Interviewer: The target is a DinB-like domain-containing protein: MIQSNISLETLLQSLQATRHALLSEVETLNDTDVNIRPRRDKWSIIQIMHHLHLVEQSITSALVYALQKREGKFVPFKDLQLTLDRTYKREAPQQMQPTETLMKKQHGIQLLEHSRQELLHTLHSIIDEKELCQNSLKHSIFQELSLYQWIQFLDLHEQRHLTQLKEAKHAILQR

The starting nanobody, numbered sequentially like the target, is: EVQLVESGGGVVQPGGSLRLSCVASRIIFGDSVMAWYRQTPGNQRDWLATIFSNGVTYYADSVKGRFTVSRDNAKNTVYLQMNSLRPEDTALYYCRDFKNGYWGQGTLVTVSS

Folding the sequences together gives this model.
Amino acid sequence: MIQSNISLETLLQSLQATRHALLSEVETLNDTDVNIRPRRDKWSIIQIMHHLHLVEQSITSALVYALQKREGKFVPFKDLQLTLDRTYKREAPQQMQPTETLMKKQHGIQLLEHSRQELLHTLHSIIDEKELCQNSLKHSIFQELSLYQWIQFLDLHEQRHLTQLKEAKHAILQR
Amino acid sequence: EVQLVESGGGVVQPGGSLRLSCVASRIIFGDSVMAWYRQTPGNQRDWLATIFSNGVTYYADSVKGRFTVSRDNAKNTVYLQMNSLRPEDTALYYCRDFKNGYWGQGTLVTVSS
Repeated sequence: MIQSNISLETLLQSLQATRHALLSEVETLNDTDVNIRPRRDKWSIIQIMHHLHLVEQSITSALVYALQKREGKFVPFKDLQLTLDRTYKREAPQQMQPTETLMKKQHGIQLLEHSRQELLHTLHSIIDEKELCQNSLKHSIFQELSLYQWIQFLDLHEQRHLTQLKEAKHAILQR
Repeated sequence: EVQLVESGGGVVQPGGSLRLSCVASRIIFGDSVMAWYRQTPGNQRDWLATIFSNGVTYYADSVKGRFTVSRDNAKNTVYLQMNSLRPEDTALYYCRDFKNGYWGQGTLVTVSS
């Protein structure tokens, strides 16, 4: 039985809520604050934002490919709780590593807005929501996820990094 | 059975304005994500604008700055204010209710001199 409480509307609302919380955290920070690494081995706030932008672009491209090819299949829903578990760490692939170049806060916000715009355009092109559960893509951690859960994963991944961003902000402002 | 009804379409000159309405007839959509689309013959429906239940909005690049989506939950209505209209805005305009999975029947907008 397909879960009746999960819909594209629910995912759209969750994505918006997560992004709103993230942008609210950076609202009062200046360009200097967002570029400070809290430690040598930790990303700055702007690096976290750039990473989120890159991941969103990557997942959007994967969704576009899957919607064009329709080569995937139904796969059972998986427990994505590991995405939020920050004790389980993997280094981001090379193409998802953030820039080491300093960036103005507003430029980081513009990157996030642009990748969100592309994601929303792609999601709004989905007229028949059954396709989200009847199509799939391989995933490096969960082996294979439905397109629906790929969008869930994107949101959970951003929630994980929102927690990281809050920690970085707290460390920076404690000085 | 029709759950959403669009209205406000018509013929307008380039540079003109129109305000579209989408009214729910038998449902309450106050907590739903709502969106506007348009369609020209032979093409897929194109997304234009989305409004969340809390009033947050997003726009497709092609209409950003010219179109404004809004909602009046007390009237179960979503609006699309269209300014600076161009001939390429000629299309059948639809609203979409994501929570309940409904589409309206569409309202025709024609922009011609």

Designer: The structures and binding effects are all computed rather than measured, and may be mistaken.

Interviewer: Is swapping the binder's phenylalanine 52 to methionine worth synthesizing for tighter binding?

Designer: Likely, as it is predicted to bind better. In CDR2, Phe52 rests against target Leu12, Gln13 and Gln16. Met52 keeps the first two, while binder Asn54 gains a hydrogen bond to Gln16. A flexible side chain may leave room for that bond. This becomes the incumbent.

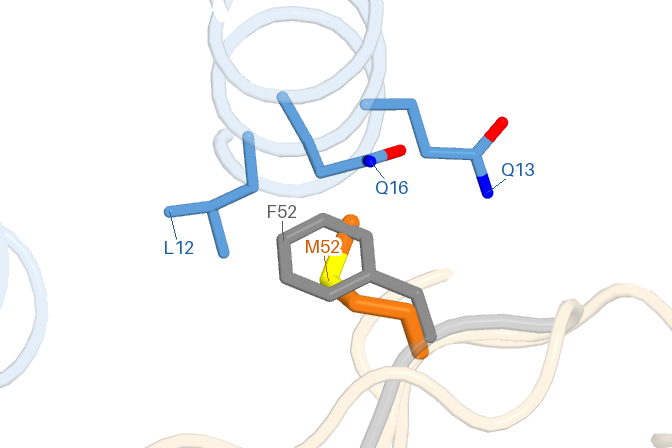
Phenylalanine 52 to methionine, with the old side chain gray, the new one orange, and target Leu12, Gln13 and Gln16 blue. The close-ups each come from a single predicted structure, whose polar contacts are dashed; a bond that most other predictions lack is treated as absent in the text.

Interviewer: Where does tyrosine 58 to tryptophan stand against the incumbent?

Designer: Far behind in the predictions. The larger CDR2 ring adds target Leu12 and Gln16 to tyrosine's contact with Leu120. But binder Tyr37, Thr50 and Met52 lose packing against target Ile127, His124 and Leu12, respectively, so the bulk may unsettle its neighbors here.

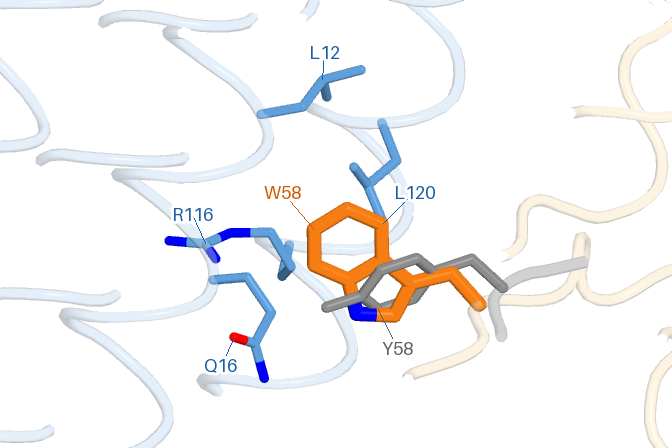
Tyrosine 58 to tryptophan, with target Leu12, Gln16, Arg116 and Leu120.

Interviewer: Does aspartate 31 to glutamine compromise binding?

Designer: Yes, it is predicted to. Either side chain in this CDR1 position only grazes target Glu9 and Gln13, so local contacts explain little. Farther off, the binder's Tyr37 loses target Ile127.

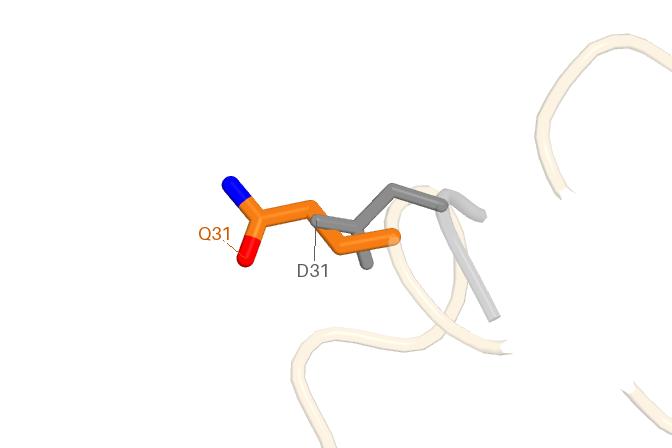
Aspartate 31 to glutamine, with no target residue near enough to draw.

Interviewer: Any penalty from arginine 96 to tyrosine?

Designer: A large predicted one. Arg96, in CDR3, forms a salt bridge with target Glu129 and hydrogen bonds to the backbone of target Ile126. Tyrosine has no positive charge to offer, and the variant cannot be placed reliably on the target.

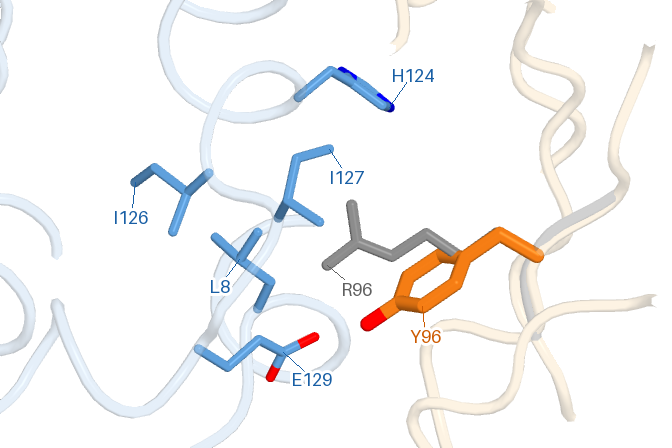
Arginine 96 to tyrosine, overlaid on the earlier pose, with target Leu8, His124, Ile126, Ile127 and Glu129.

Interviewer: Is valine 56 to threonine worth making?

Designer: No, it is expected to bind worse. Val56 in CDR2 leans on target Gln16, which threonine hardly reaches, and binder Tyr37 again loses target Ile127. Trading a methyl for a hydroxyl seems to cost packing without earning a hydrogen bond.

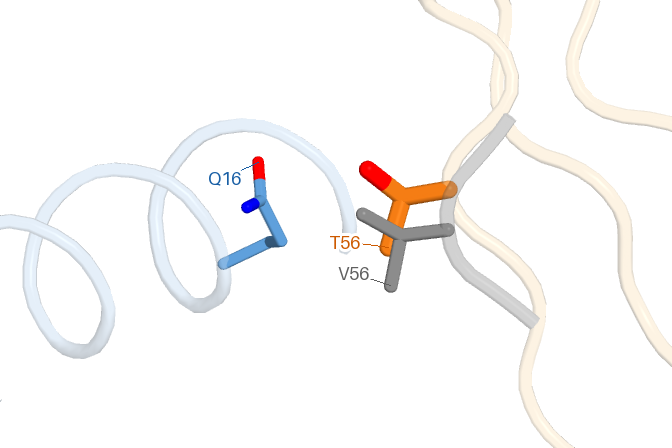
Valine 56 to threonine, with target Gln16.

Interviewer: Where does valine 33 to threonine land?

Designer: Ahead, by prediction. Val33 in CDR1 touches target Glu9 and Gln13, and its backbone hydrogen bonds to Glu9. Threonine gives up the packing but keeps that bond and adds another through its side chain. Here the hydroxyl has a partner, which probably explains the gain. The incumbent now carries Met52 and Thr33.

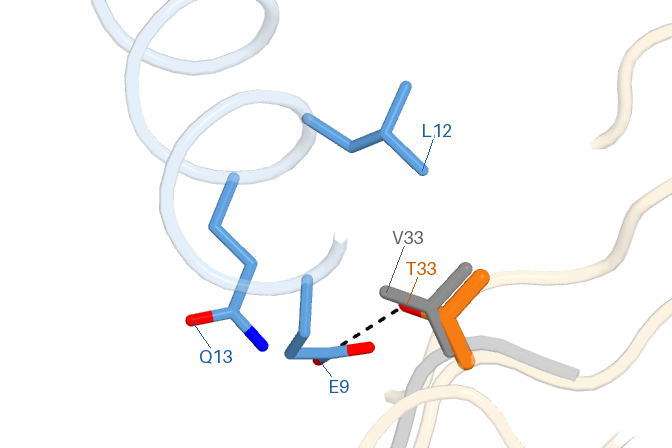
Valine 33 to threonine, with target Glu9, Leu12 and Gln13.

Interviewer: Does arginine 96 to aspartate hurt binding?

Designer: Yes, severely in the model, which finds no dependable binding arrangement. A short acid replaces the salt-bridge partner of target Glu129 and would probably repel it.

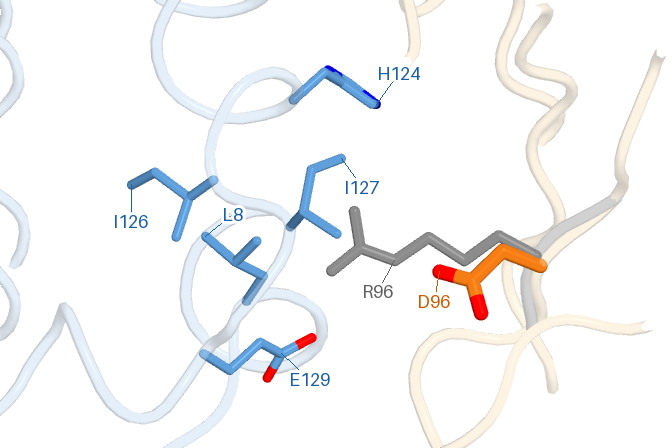
Arginine 96 to aspartate, overlaid on the earlier pose, with target Leu8, His124, Ile126, Ile127 and Glu129.

Interviewer: Any cost to arginine 96 to asparagine?

Designer: A heavy computed cost, with the placement again uncertain. Asparagine can donate hydrogen bonds, but it is neutral and probably too short to bridge target Ile126 and Glu129. Avoiding repulsion is apparently not enough.

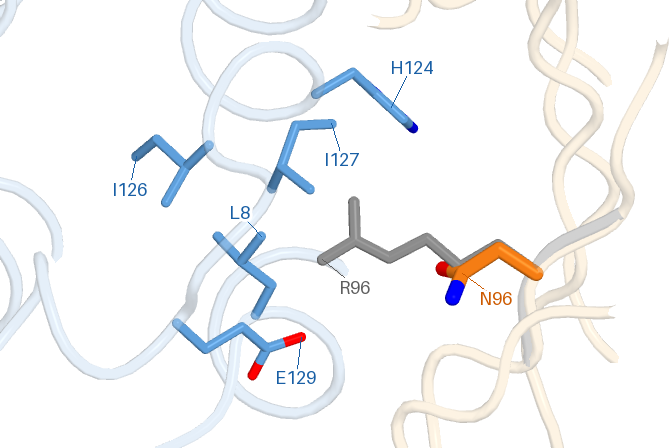
Asparagine replacing arginine 96, overlaid on the earlier pose, with target Leu8, His124, Ile126, Ile127 and Glu129.

Interviewer: Is tyrosine 58 to tryptophan worth synthesizing on the current incumbent?

Designer: Likely yes, since predicted binding improves. Tyrosine contacts only target Leu120, whereas tryptophan spans Leu12, Gln16, Leu120 and His124, though binder Asn54 loses its bond to Gln16. The only sequence difference from the earlier tryptophan design is Thr33, which may let the broad ring settle differently. Trp58 joins the incumbent.

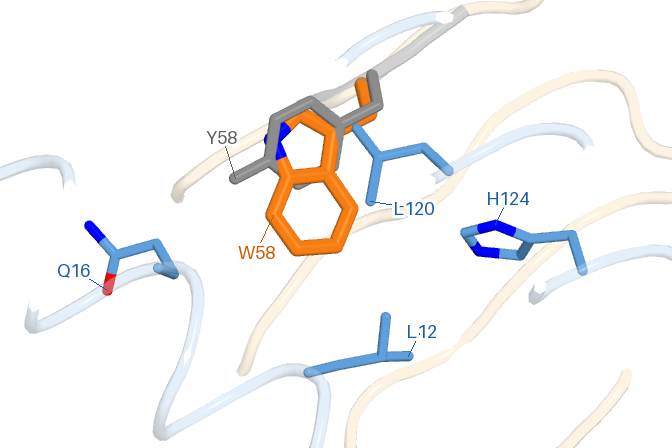
Tyrosine 58 to tryptophan, with target Leu12, Gln16, Leu120 and His124.

Interviewer: Where does threonine 50 to tyrosine stand?

Designer: It is predicted to trail far behind. Thr50 in CDR2 hydrogen bonds to target His124. With tyrosine, no trustworthy complex emerges, perhaps because the ring is too big for this spot.

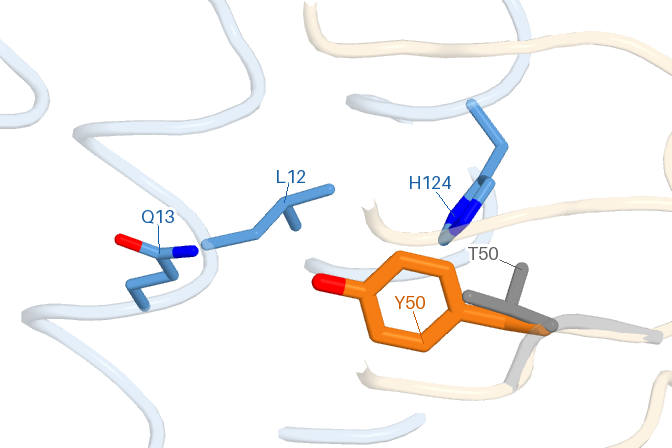
Threonine 50 to tyrosine, overlaid on the earlier pose, with target Leu12, Gln13 and His124.

Interviewer: Does phenylalanine 98 to lysine compromise binding?

Designer: Yes, greatly, according to the prediction. Phe98 in CDR3 nestles among target Leu8, Glu9, Leu12 and His124. The lysine variant has no convincing fit. Despite the nearby glutamate, a charge probably suits those leucines poorly.

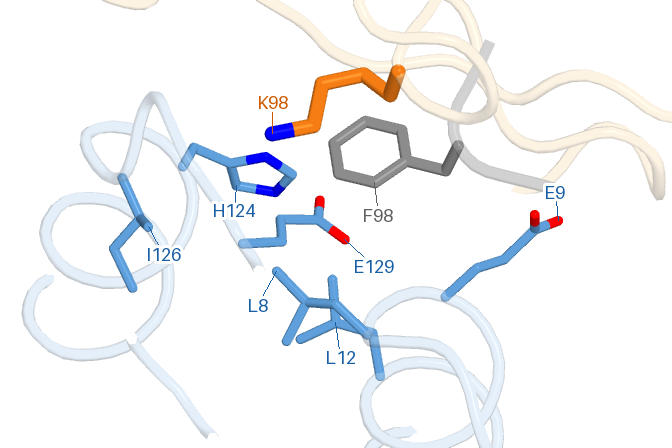
Phenylalanine 98 to lysine, with target Leu8, Glu9, Leu12, His124, Ile126 and Glu129.

Interviewer: Any penalty from arginine 96 to tryptophan?

Designer: Yes, a steep predicted penalty, and its position on the target is unresolved. Tryptophan offers size and a hydrogen bond donor, but like the other replacements it cannot form the salt bridge to target Glu129.

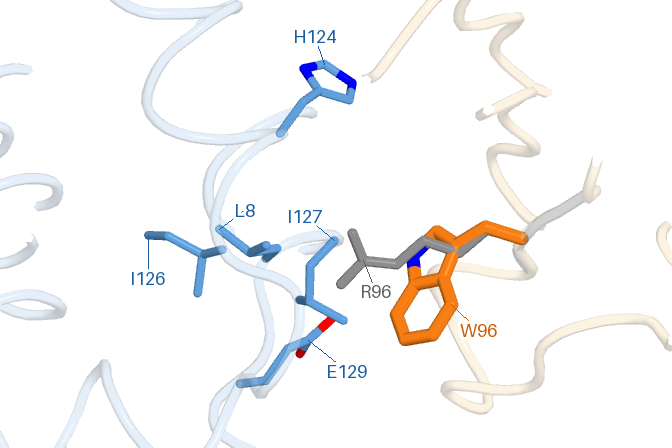
Arginine 96 to tryptophan, overlaid on the earlier pose, with target Leu8, His124, Ile126, Ile127 and Glu129.

Interviewer: Would phenylalanine 98 to histidine be worth making?

Designer: No, it is expected to bind far worse, and the modelled complex is unreliable. Histidine keeps a flat ring, but a smaller, more polar one, which probably covers target Leu8 and Leu12 less well.

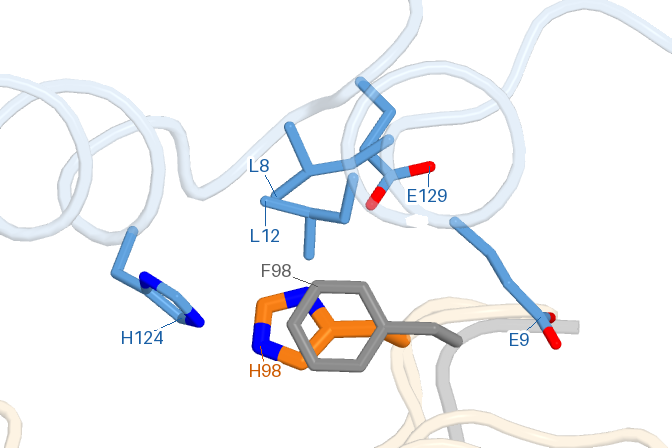
Phenylalanine 98 to histidine, with target Leu8, Glu9, Leu12, His124 and Glu129.

Interviewer: How does threonine 50 to histidine compare with the incumbent?

Designer: Far behind, as computed. Histidine still hydrogen bonds to target His124 and adds packing against it and Leu120, while binder Tyr37 and Trp47 gain bonds to His124. However, binder Trp58 loses target Leu12 and Gln16, and binder Asp61 loses its bond to target Gln117. As with tyrosine, a ring here may crowd the interface, outweighing any new contacts.

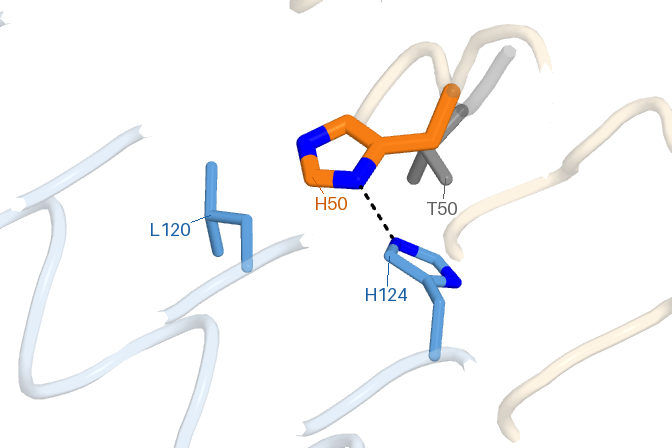
Threonine 50 to histidine, with target Leu120 and His124.

Interviewer: Does threonine 33 to serine weaken binding?

Designer: No, it is predicted to roughly match the incumbent. Serine keeps both hydrogen bonds to target Glu9, suggesting that the hydroxyl matters more than the methyl. Thr33 stays.

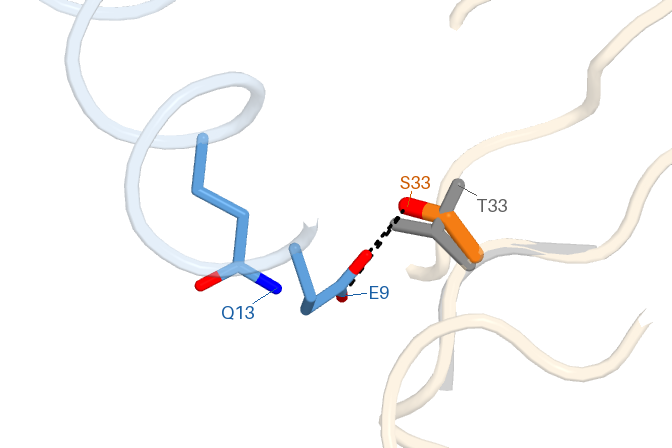
Threonine 33 to serine, with target Glu9 and Gln13.

Interviewer: Any penalty from tryptophan 58 to alanine?

Designer: A large one in the prediction, with no clear way of docking. A lone methyl presumably cannot replace the ring's spread across target Leu12, Gln16, Leu120 and His124.

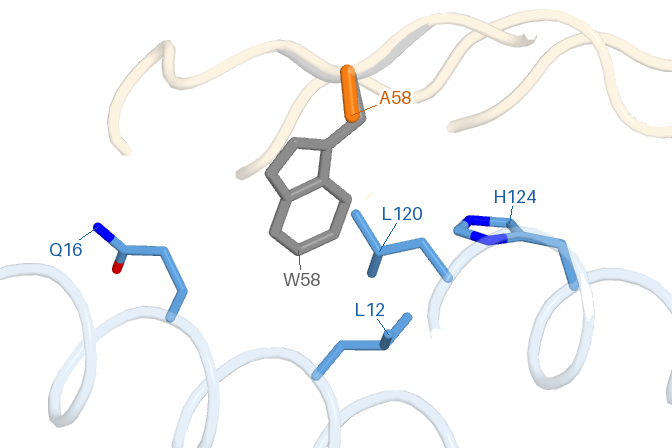
Tryptophan 58 to alanine, overlaid on the earlier pose, with target Leu12, Gln16, Leu120 and His124.

Interviewer: Is phenylalanine 98 to proline worth synthesizing?

Designer: No, predicted binding is far worse and the placement doubtful. Proline is nonpolar, but probably lacks phenylalanine's reach toward target Leu8 and Leu12, and it may distort CDR3.

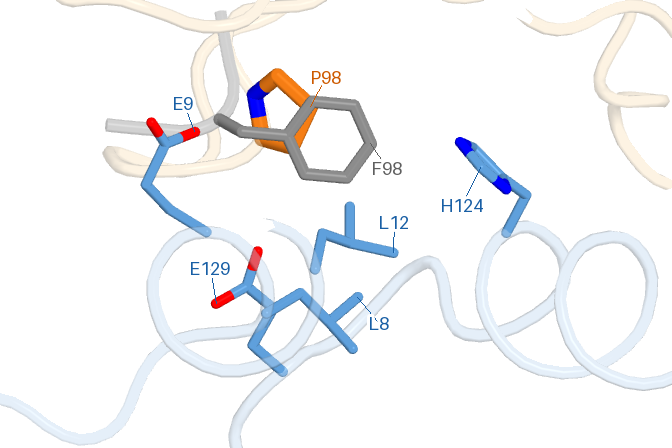
Phenylalanine 98 to proline, with target Leu8, Glu9, Leu12, His124 and Glu129.

Interviewer: Which design is best overall?

Designer: The one with Thr33, Met52 and Trp58. Its interface is confidently modelled, and it is predicted to bind far better than the starting nanobody.

Its sequence is: EVQLVESGGGVVQPGGSLRLSCVASRIIFGDSTMAWYRQTPGNQRDWLATIMSNGVTWYADSVKGRFTVSRDNAKNTVYLQMNSLRPEDTALYYCRDFKNGYWGQGTLVTVSS

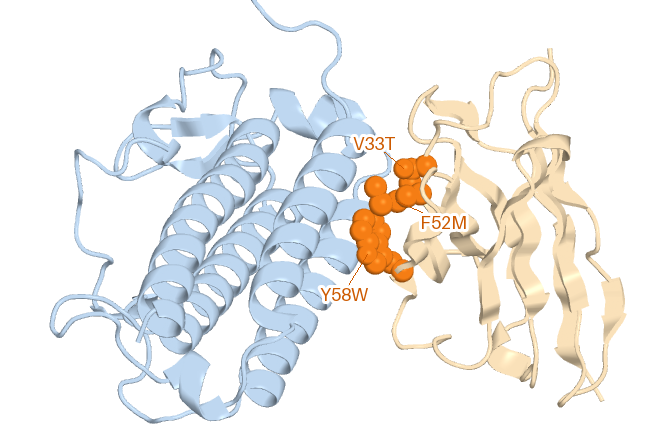
The final complex, with the target pale blue, the binder pale orange and the changed side chains as orange spheres.

Interviewer: What does this target want from a binder?

Designer: The predictions favor large hydrophobic rings over its helical leucines: Phe98 against target Leu8 and Leu12, and Trp58 across Leu12 and Leu120, though tryptophan helps only once Thr33 is present. They favor flexible methionine at 52 and nonpolar valine at 56, both beside target Gln16.

The preferred polar partners are arginine at 96 for target Glu129 and the Ile126 backbone, threonine or serine at 33 for target Glu9, and compact threonine at 50 for target His124. Framework residues Tyr37, Trp47 and Trp103 cover the patch from target Leu120 to Ile127, although no swap tests them.

The predictions argue against removing the charge at 96, putting rings at 50, stripping the ring from 58, using glutamine at 31, or replacing Phe98 with anything charged, polar or small.